# A nanobody against a GntR family regulator, mutation by mutation

Let's begin with an arginine. It projects from a helix of our target, a GntR family transcriptional regulator from Actinomycetes, and meets both an aspartate and a proline in the nanobody's CDR3 loop. Around it lies a largely helical surface, part charged and part hydrophobic.

Here is the target: MVDRSLPLGPYAAVFAPLPAEGRAEAVTRRLGEAIALGLLPDGCMLPHEGDLADRFGVATVTVREALGALREADLIVTRRGRGGGSFVRSPADGGRAAMLARLAHLGLGDLRDLADHYTAISGRCAYLAAERADEDDLTRLHRLAAQRAAPDEPGGIPRLEGNFHLELAAVAQSARLTREEMALQRQAGPLLWLAHAEAGGAAATTAAHERIASAVAGGDPGTARARAEDHVSELFDSVRTLHRHARGSRTRRTP

Here is the starting nanobody: EVQLVESGGRLVRTGGSLRLSCAASHFTVSDAAMGWFRQAPGKEREVVAAIDGMFGLKHHADFVKGRFTISRDNAKNTVYLQMNSLKPEDTAVYYCAADLGVFMDPEYEYWGQGTQVTVSS

Modelled complex:
Amino acid sequence: MVDRSLPLGPYAAVFAPLPAEGRAEAVTRRLGEAIALGLLPDGCMLPHEGDLADRFGVATVTVREALGALREADLIVTRRGRGGGSFVRSPADGGRAAMLARLAHLGLGDLRDLADHYTAISGRCAYLAAERADEDDLTRLHRLAAQRAAPDEPGGIPRLEGNFHLELAAVAQSARLTREEMALQRQAGPLLWLAHAEAGGAAATTAAHERIASAVAGGDPGTARARAEDHVSELFDSVRTLHRHARGSRTRRTP
Amino acid sequence: EVQLVESGGRLVRTGGSLRLSCAASHFTVSDAAMGWFRQAPGKEREVVAAIDGMFGLKHHADFVKGRFTISRDNAKNTVYLQMNSLKPEDTAVYYCAADLGVFMDPEYEYWGQGTQVTVSS
């Protein structure tokens, strides 16, 4: 069953607090990039201004300014009345070229550090989930592991990854690990979007999530962790390949 | 290496106008988030205006709204700050900055050396 009112829970990482200086440009970039990456899919309704301000840790006027900028760019549309609010309008292929050019400036050390951090958090969450899951947790985890993205859905892989791993962190019952997982999904999402813009990766992600969920259901912490670590390794193999390509292209373009 | 070179800062009288320029090298300004920041003596650096590389969205700080306008010329690989109705409070060193990162929550990593704007009574 596809939930057409999708996304508030599974996209919690998009709505995580902003850095201390809480600027309108930061709100606009967070939401605009999430729209372009498909983390906020076409037609979904945004939280209302007050909720956004609370989640981002900024003043309501800051959110209002950012939403105004998004409306001017046709990235959202506002409707009045019952069922009204601000609704996402996804651009076709907005910023792929710009993001690929920016990827070329990412250092190999930064990419390795992100992969190591992701591995540590996801592995530990899987381990603890296998120790701590109850029957209701397992039902939710299996449901999320079975989710599929449409073949041509922008951002399908980042959404599948985010839905599953945030639930895995919740089952691990650690507020600190959940915060780290939110940060990781924000950092990795653009990379996963860029690496998997072509088809194929969503099926591998779903299969990896099913393997992790099976080990959690079996109460096998060591296997759950090993499968989570393997999954992260597979994800970042794709990102590393794209990174090499982007750097090769930059070398030929730079005078 | 990425470089940003500001120019155009000068002494002007209250009510005057000035245009700052920021020439970028070794990256394309339309691929980056670009910003103008300022720092007055004894104060912290603050954002004046910014333009998003992904969507071209422009933001202006409330204290300059209606008076300053950020823009870019992709053919010249240059970002501008048009400053009108200048006030003594606008006296500061103005910096151009760029963010070329791919992560959400990007930070400006590249900065110019700054250009002095002084507004006299």

All the structures and binding outcomes we discuss are computed, and none is measured. Each design is made from, and compared with, the best so far, which we call the reference.

## 1. D31->E and F55->R

In the binder's CDR1, D31 touches target A101, while F55 in CDR2 rests against target G32, A36 and L75. With both mutated, the design scores far below the reference and cannot be placed reliably. A charge on that nonpolar patch is a plausible cause, but we cannot separate the two mutations.

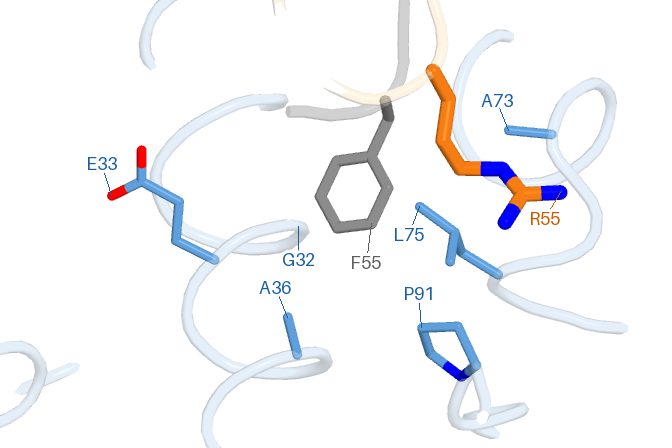
F55->R is laid onto the earlier pose, with the old side chain gray, the new one orange, and target residues including G32, A36 and L75 blue. Throughout, dashed lines are the polar contacts of just the one model drawn; only those that persist from model to model count as bonds in the text.

## 2. A50->L

The small A50 of CDR2 sits against target E25. Predicted affinity falls sharply with leucine, and the binding mode becomes uncertain. There is probably little room here beyond a methyl group.

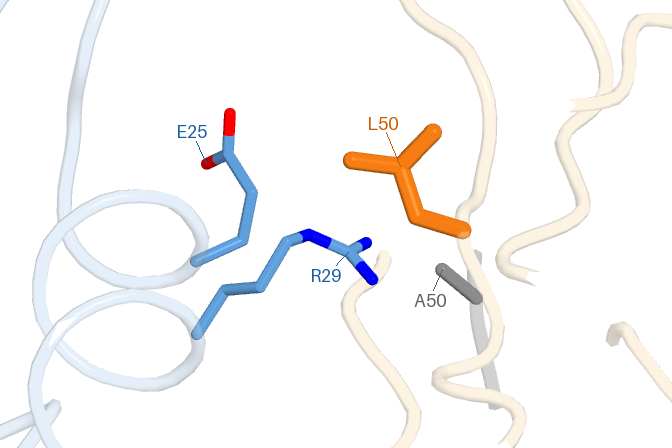
A50->L is shown with target E25 and R29.

## 3. M54->D and Y108->I

M54 in CDR2 contacts target E33, A36, G95 and M99, and Y108 in CDR3 hydrogen-bonds to target E25. Predicted binding is far weaker, leaving no trustworthy complex to inspect. Aspartate may be repelled by E33, and isoleucine lacks the hydroxyl for E25. Either could matter.

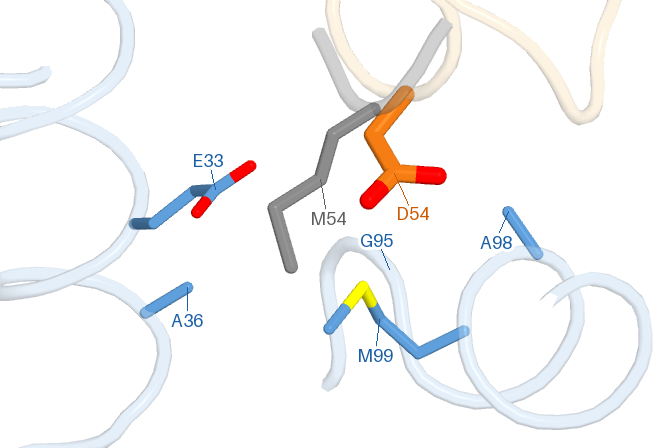
M54->D is overlaid on the earlier pose beside target E33, A36, G95 and M99.

## 4. F55->W

Now we change only the ring lying against target G32, A36 and L75. The design scores far below the reference, and its placement is unresolved. Since tryptophan is also aromatic and largely nonpolar, its extra bulk is the likely problem.

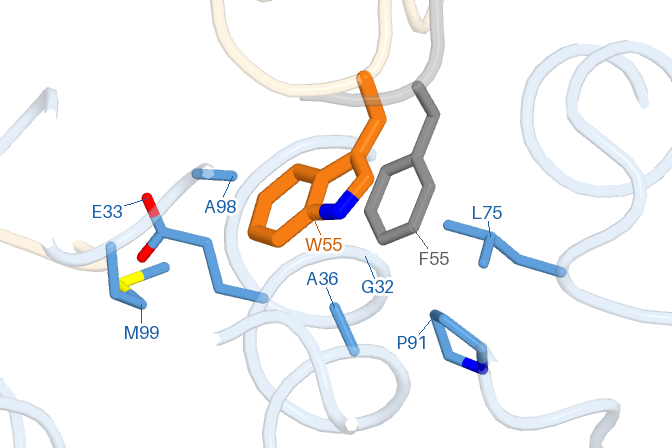
F55->W appears among target G32, A36, L75 and P91.

## 5. V102->I and F103->G

In CDR3, V102 meets target R102, L103 and L191, and its neighbor F103 leans on target Q187. Predicted affinity rises, and this design becomes the reference.

Binder I102 adds target M99 to its contacts, and the G103 backbone hydrogen-bonds to target R29, our opening arginine. Binder M104 gains a backbone-to-backbone hydrogen bond with target R186, although binder H59 loses target T28. Fuller packing and a more pliable loop may both contribute.

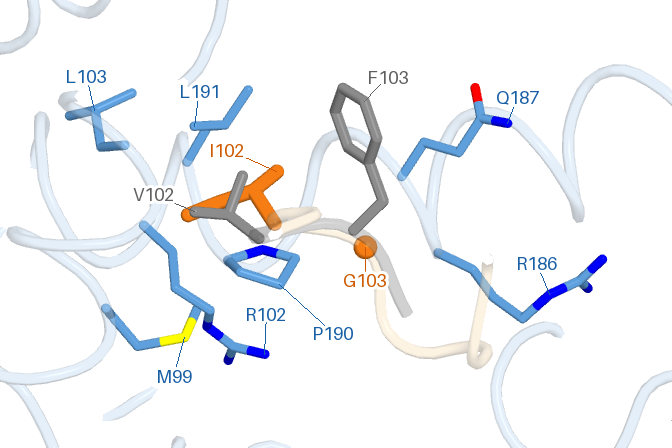
V102->I and F103->G are shown with target M99, R102, L103, Q187 and L191.

## 6. H59->A

In the new reference, H59 of CDR2 lies against target A24 and E25. When we trim it to alanine, predicted affinity falls steeply and no dependable arrangement emerges. The ring presumably supplies packing or polar contacts that a methyl group cannot.

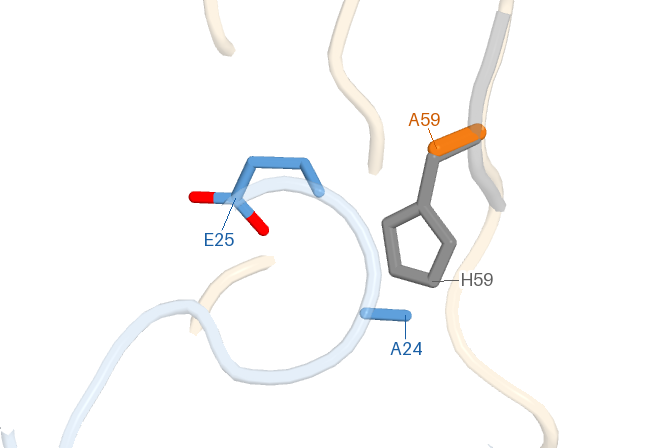
H59->A is superimposed on the earlier pose near target A24 and E25.

## 7. D105->S and Y108->R

D105 in CDR3 touches target P19 and forms salt bridges with target R30 and R186, while binder Y108 only grazes target E25. This pair scores far below the reference, with no clear docking position. Removing an acid and adding a base near an arginine-rich surface is probably unfavorable, though each mutation's share is unknown.

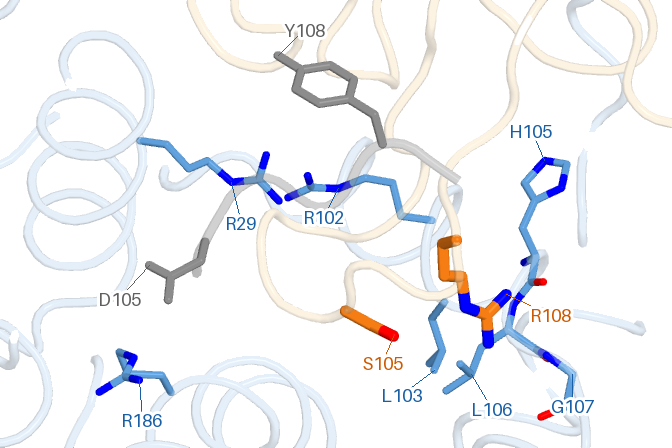
D105->S and Y108->R are laid onto the earlier pose, with target R29, R102 and R186.

## 8. H59->W

We return to the histidine beside target A24 and E25. With tryptophan, predicted binding is weaker. The new ring keeps those neighbors, but binder L57 loses target T28, while binder A33 and M54 pick up target R29 and L37, respectively. A larger ring seems to replace histidine only in part, though better than alanine does.

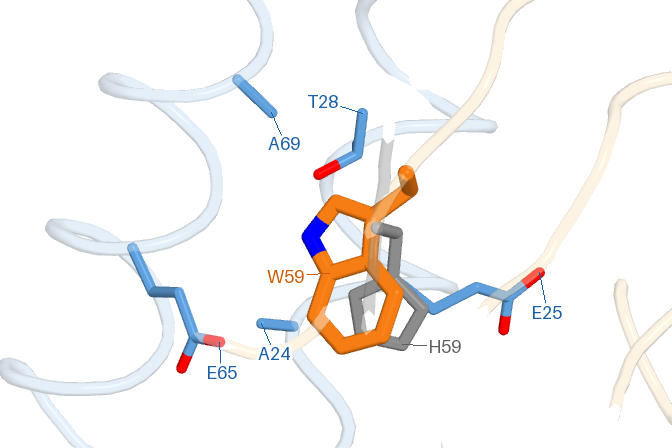
H59->W appears with target A24, E25, T28 and E65.

## 9. L100->T and Y108->H

Within CDR3, L100 rests on target H105, and Y108 brushes target E25. Predicted affinity falls a long way, and the complex is too uncertain for us to read contacts. Both replacements are smaller, so lost packing or reach at either position could be responsible.

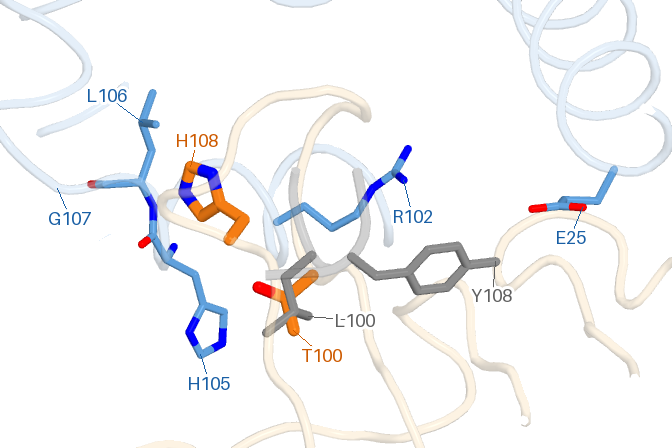
L100->T and Y108->H are overlaid on the earlier pose near target E25, R102 and H105.

## 10. L100->F and M104->W

Binder L100 again starts against target H105. Further along CDR3, M104 nestles among target A34, L39, R186 and P190. The design scores far below the reference.

Yet F100 keeps its partner, and W104 adds target V14, R30 and E33, along with new hydrogen bonds. Binder I102 loses target M99, but the contacts do not explain so large a drop. Touching more of the target need not improve a prediction.

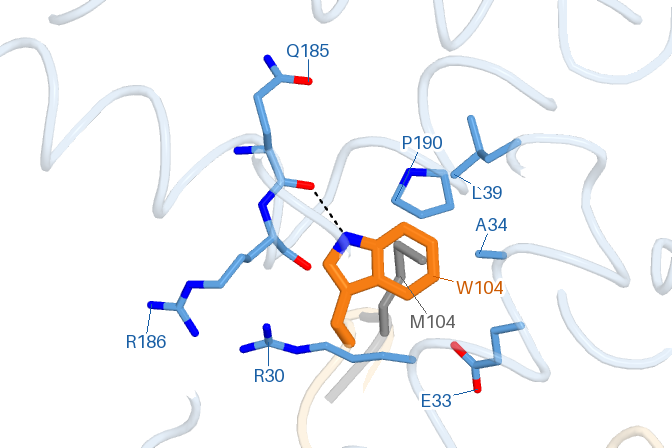
M104->W is shown among target R30, E33, A34, L39, R186 and P190.

## 11. D31->A

Back in CDR1, we mutate only the aspartate that touches target A101. Predicted binding is stronger, so alanine joins the reference. It makes only glancing contact with target A98, A101 and R102, while binder H59 regains its packing with target T28. Perhaps the gain comes from removing a charge with no salt-bridge partner, but the contacts leave this open.

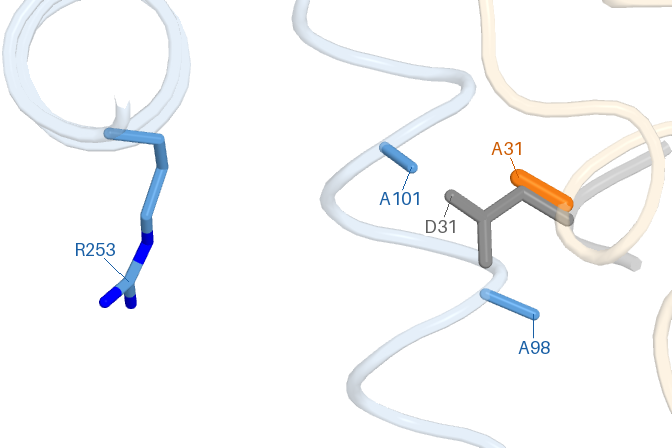
D31->A appears with target A98, A101 and R253.

## 12. F55->I

Binder F55 still lies against target G32, A36 and L75. With isoleucine, predicted affinity rises, and we carry the mutation forward.

I55 keeps A36 and L75 but gives up G32. Nearby, binder M54 reaches target L37, and binder L57 trades target A69 for L75. A compact hydrophobic side chain may let CDR2 settle more comfortably, which also fits the tryptophan and arginine designs.

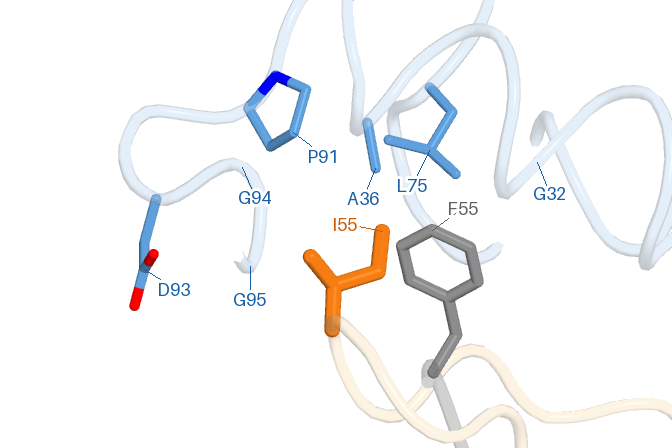
F55->I is shown beside target G32, A36, L75 and P91.

## 13. I102->V

Binder I102 now contacts target R102, L106, A188 and L191. Restoring valine, with G103 retained, gives a design that scores below the reference. Valine picks up target M99 but loses L106 and A188, and binder G103 loses its backbone hydrogen bonds to target R102 and Q187. This isolates a benefit of isoleucine, whose extra carbon probably helps seat the loop.

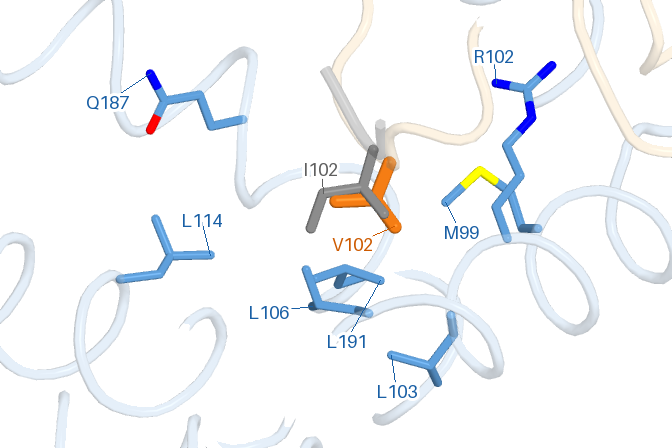
I102->V appears among target M99, R102, L106, Q187 and L191.

## 14. D105->W and Y108->E

Binder D105 touches target P19 and pairs with target R30 and R186, and binder Y108 now hydrogen-bonds to target E25. Predicted binding is much weaker, and the nanobody's position is uncertain. Tryptophan cannot form those salt bridges, and glutamate may repel E25, so both mutations are suspects.

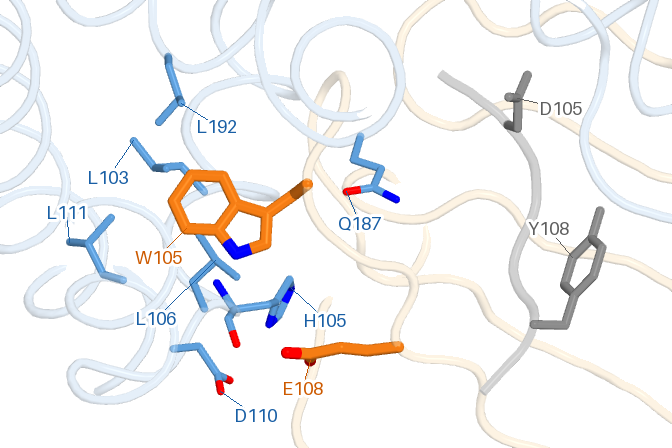
D105->W and Y108->E are superimposed on the earlier pose, with target L103, H105, L106 and Q187.

## What this target asks of a binder

The best design is design 12, which carries D31->A, F55->I, V102->I and F103->G. It scores far above the start, and its interface is predicted with confidence.

Here is its sequence: EVQLVESGGRLVRTGGSLRLSCAASHFTVSAAAMGWFRQAPGKEREVVAAIDGMIGLKHHADFVKGRFTISRDNAKNTVYLQMNSLKPEDTAVYYCAADLGIGMDPEYEYWGQGTQVTVSS

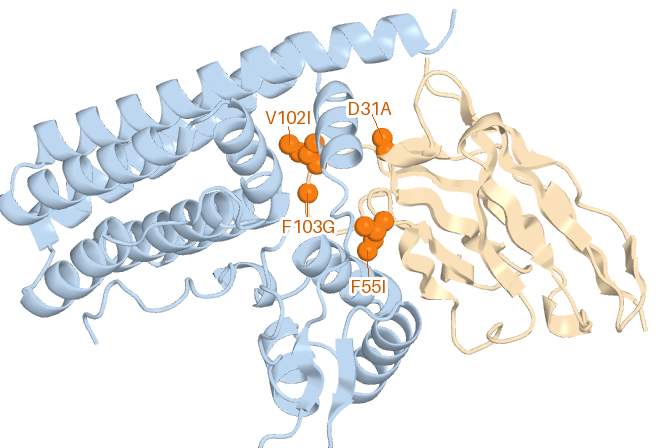
The whole final complex shows the target in pale blue, the binder in pale orange, and side chains that differ from the start as orange spheres.

So what do the predictions favor? In CDR3, they favor acids facing the target's arginines: binder D99 with R29, and binder D105 with R30 and R186. Between them, the best design has isoleucine at 102 for hydrophobic packing and glycine at 103 making backbone hydrogen bonds. It retains L100, M104 and Y108, although these, like D105, are mutated only in pairs, and D99 is never varied.

Elsewhere on the binder, the predictions favor alanine at 31 and 50, a compact hydrophobic residue at 55 and histidine at 59, with methionine retained at 54. They argue against extra bulk at 50 and 55, and against shrinking or enlarging 59. More tentatively, they discourage charge at 54 or 55, large rings at 100 and 104 together, and giving up the acid at 105 or the tyrosine at 108.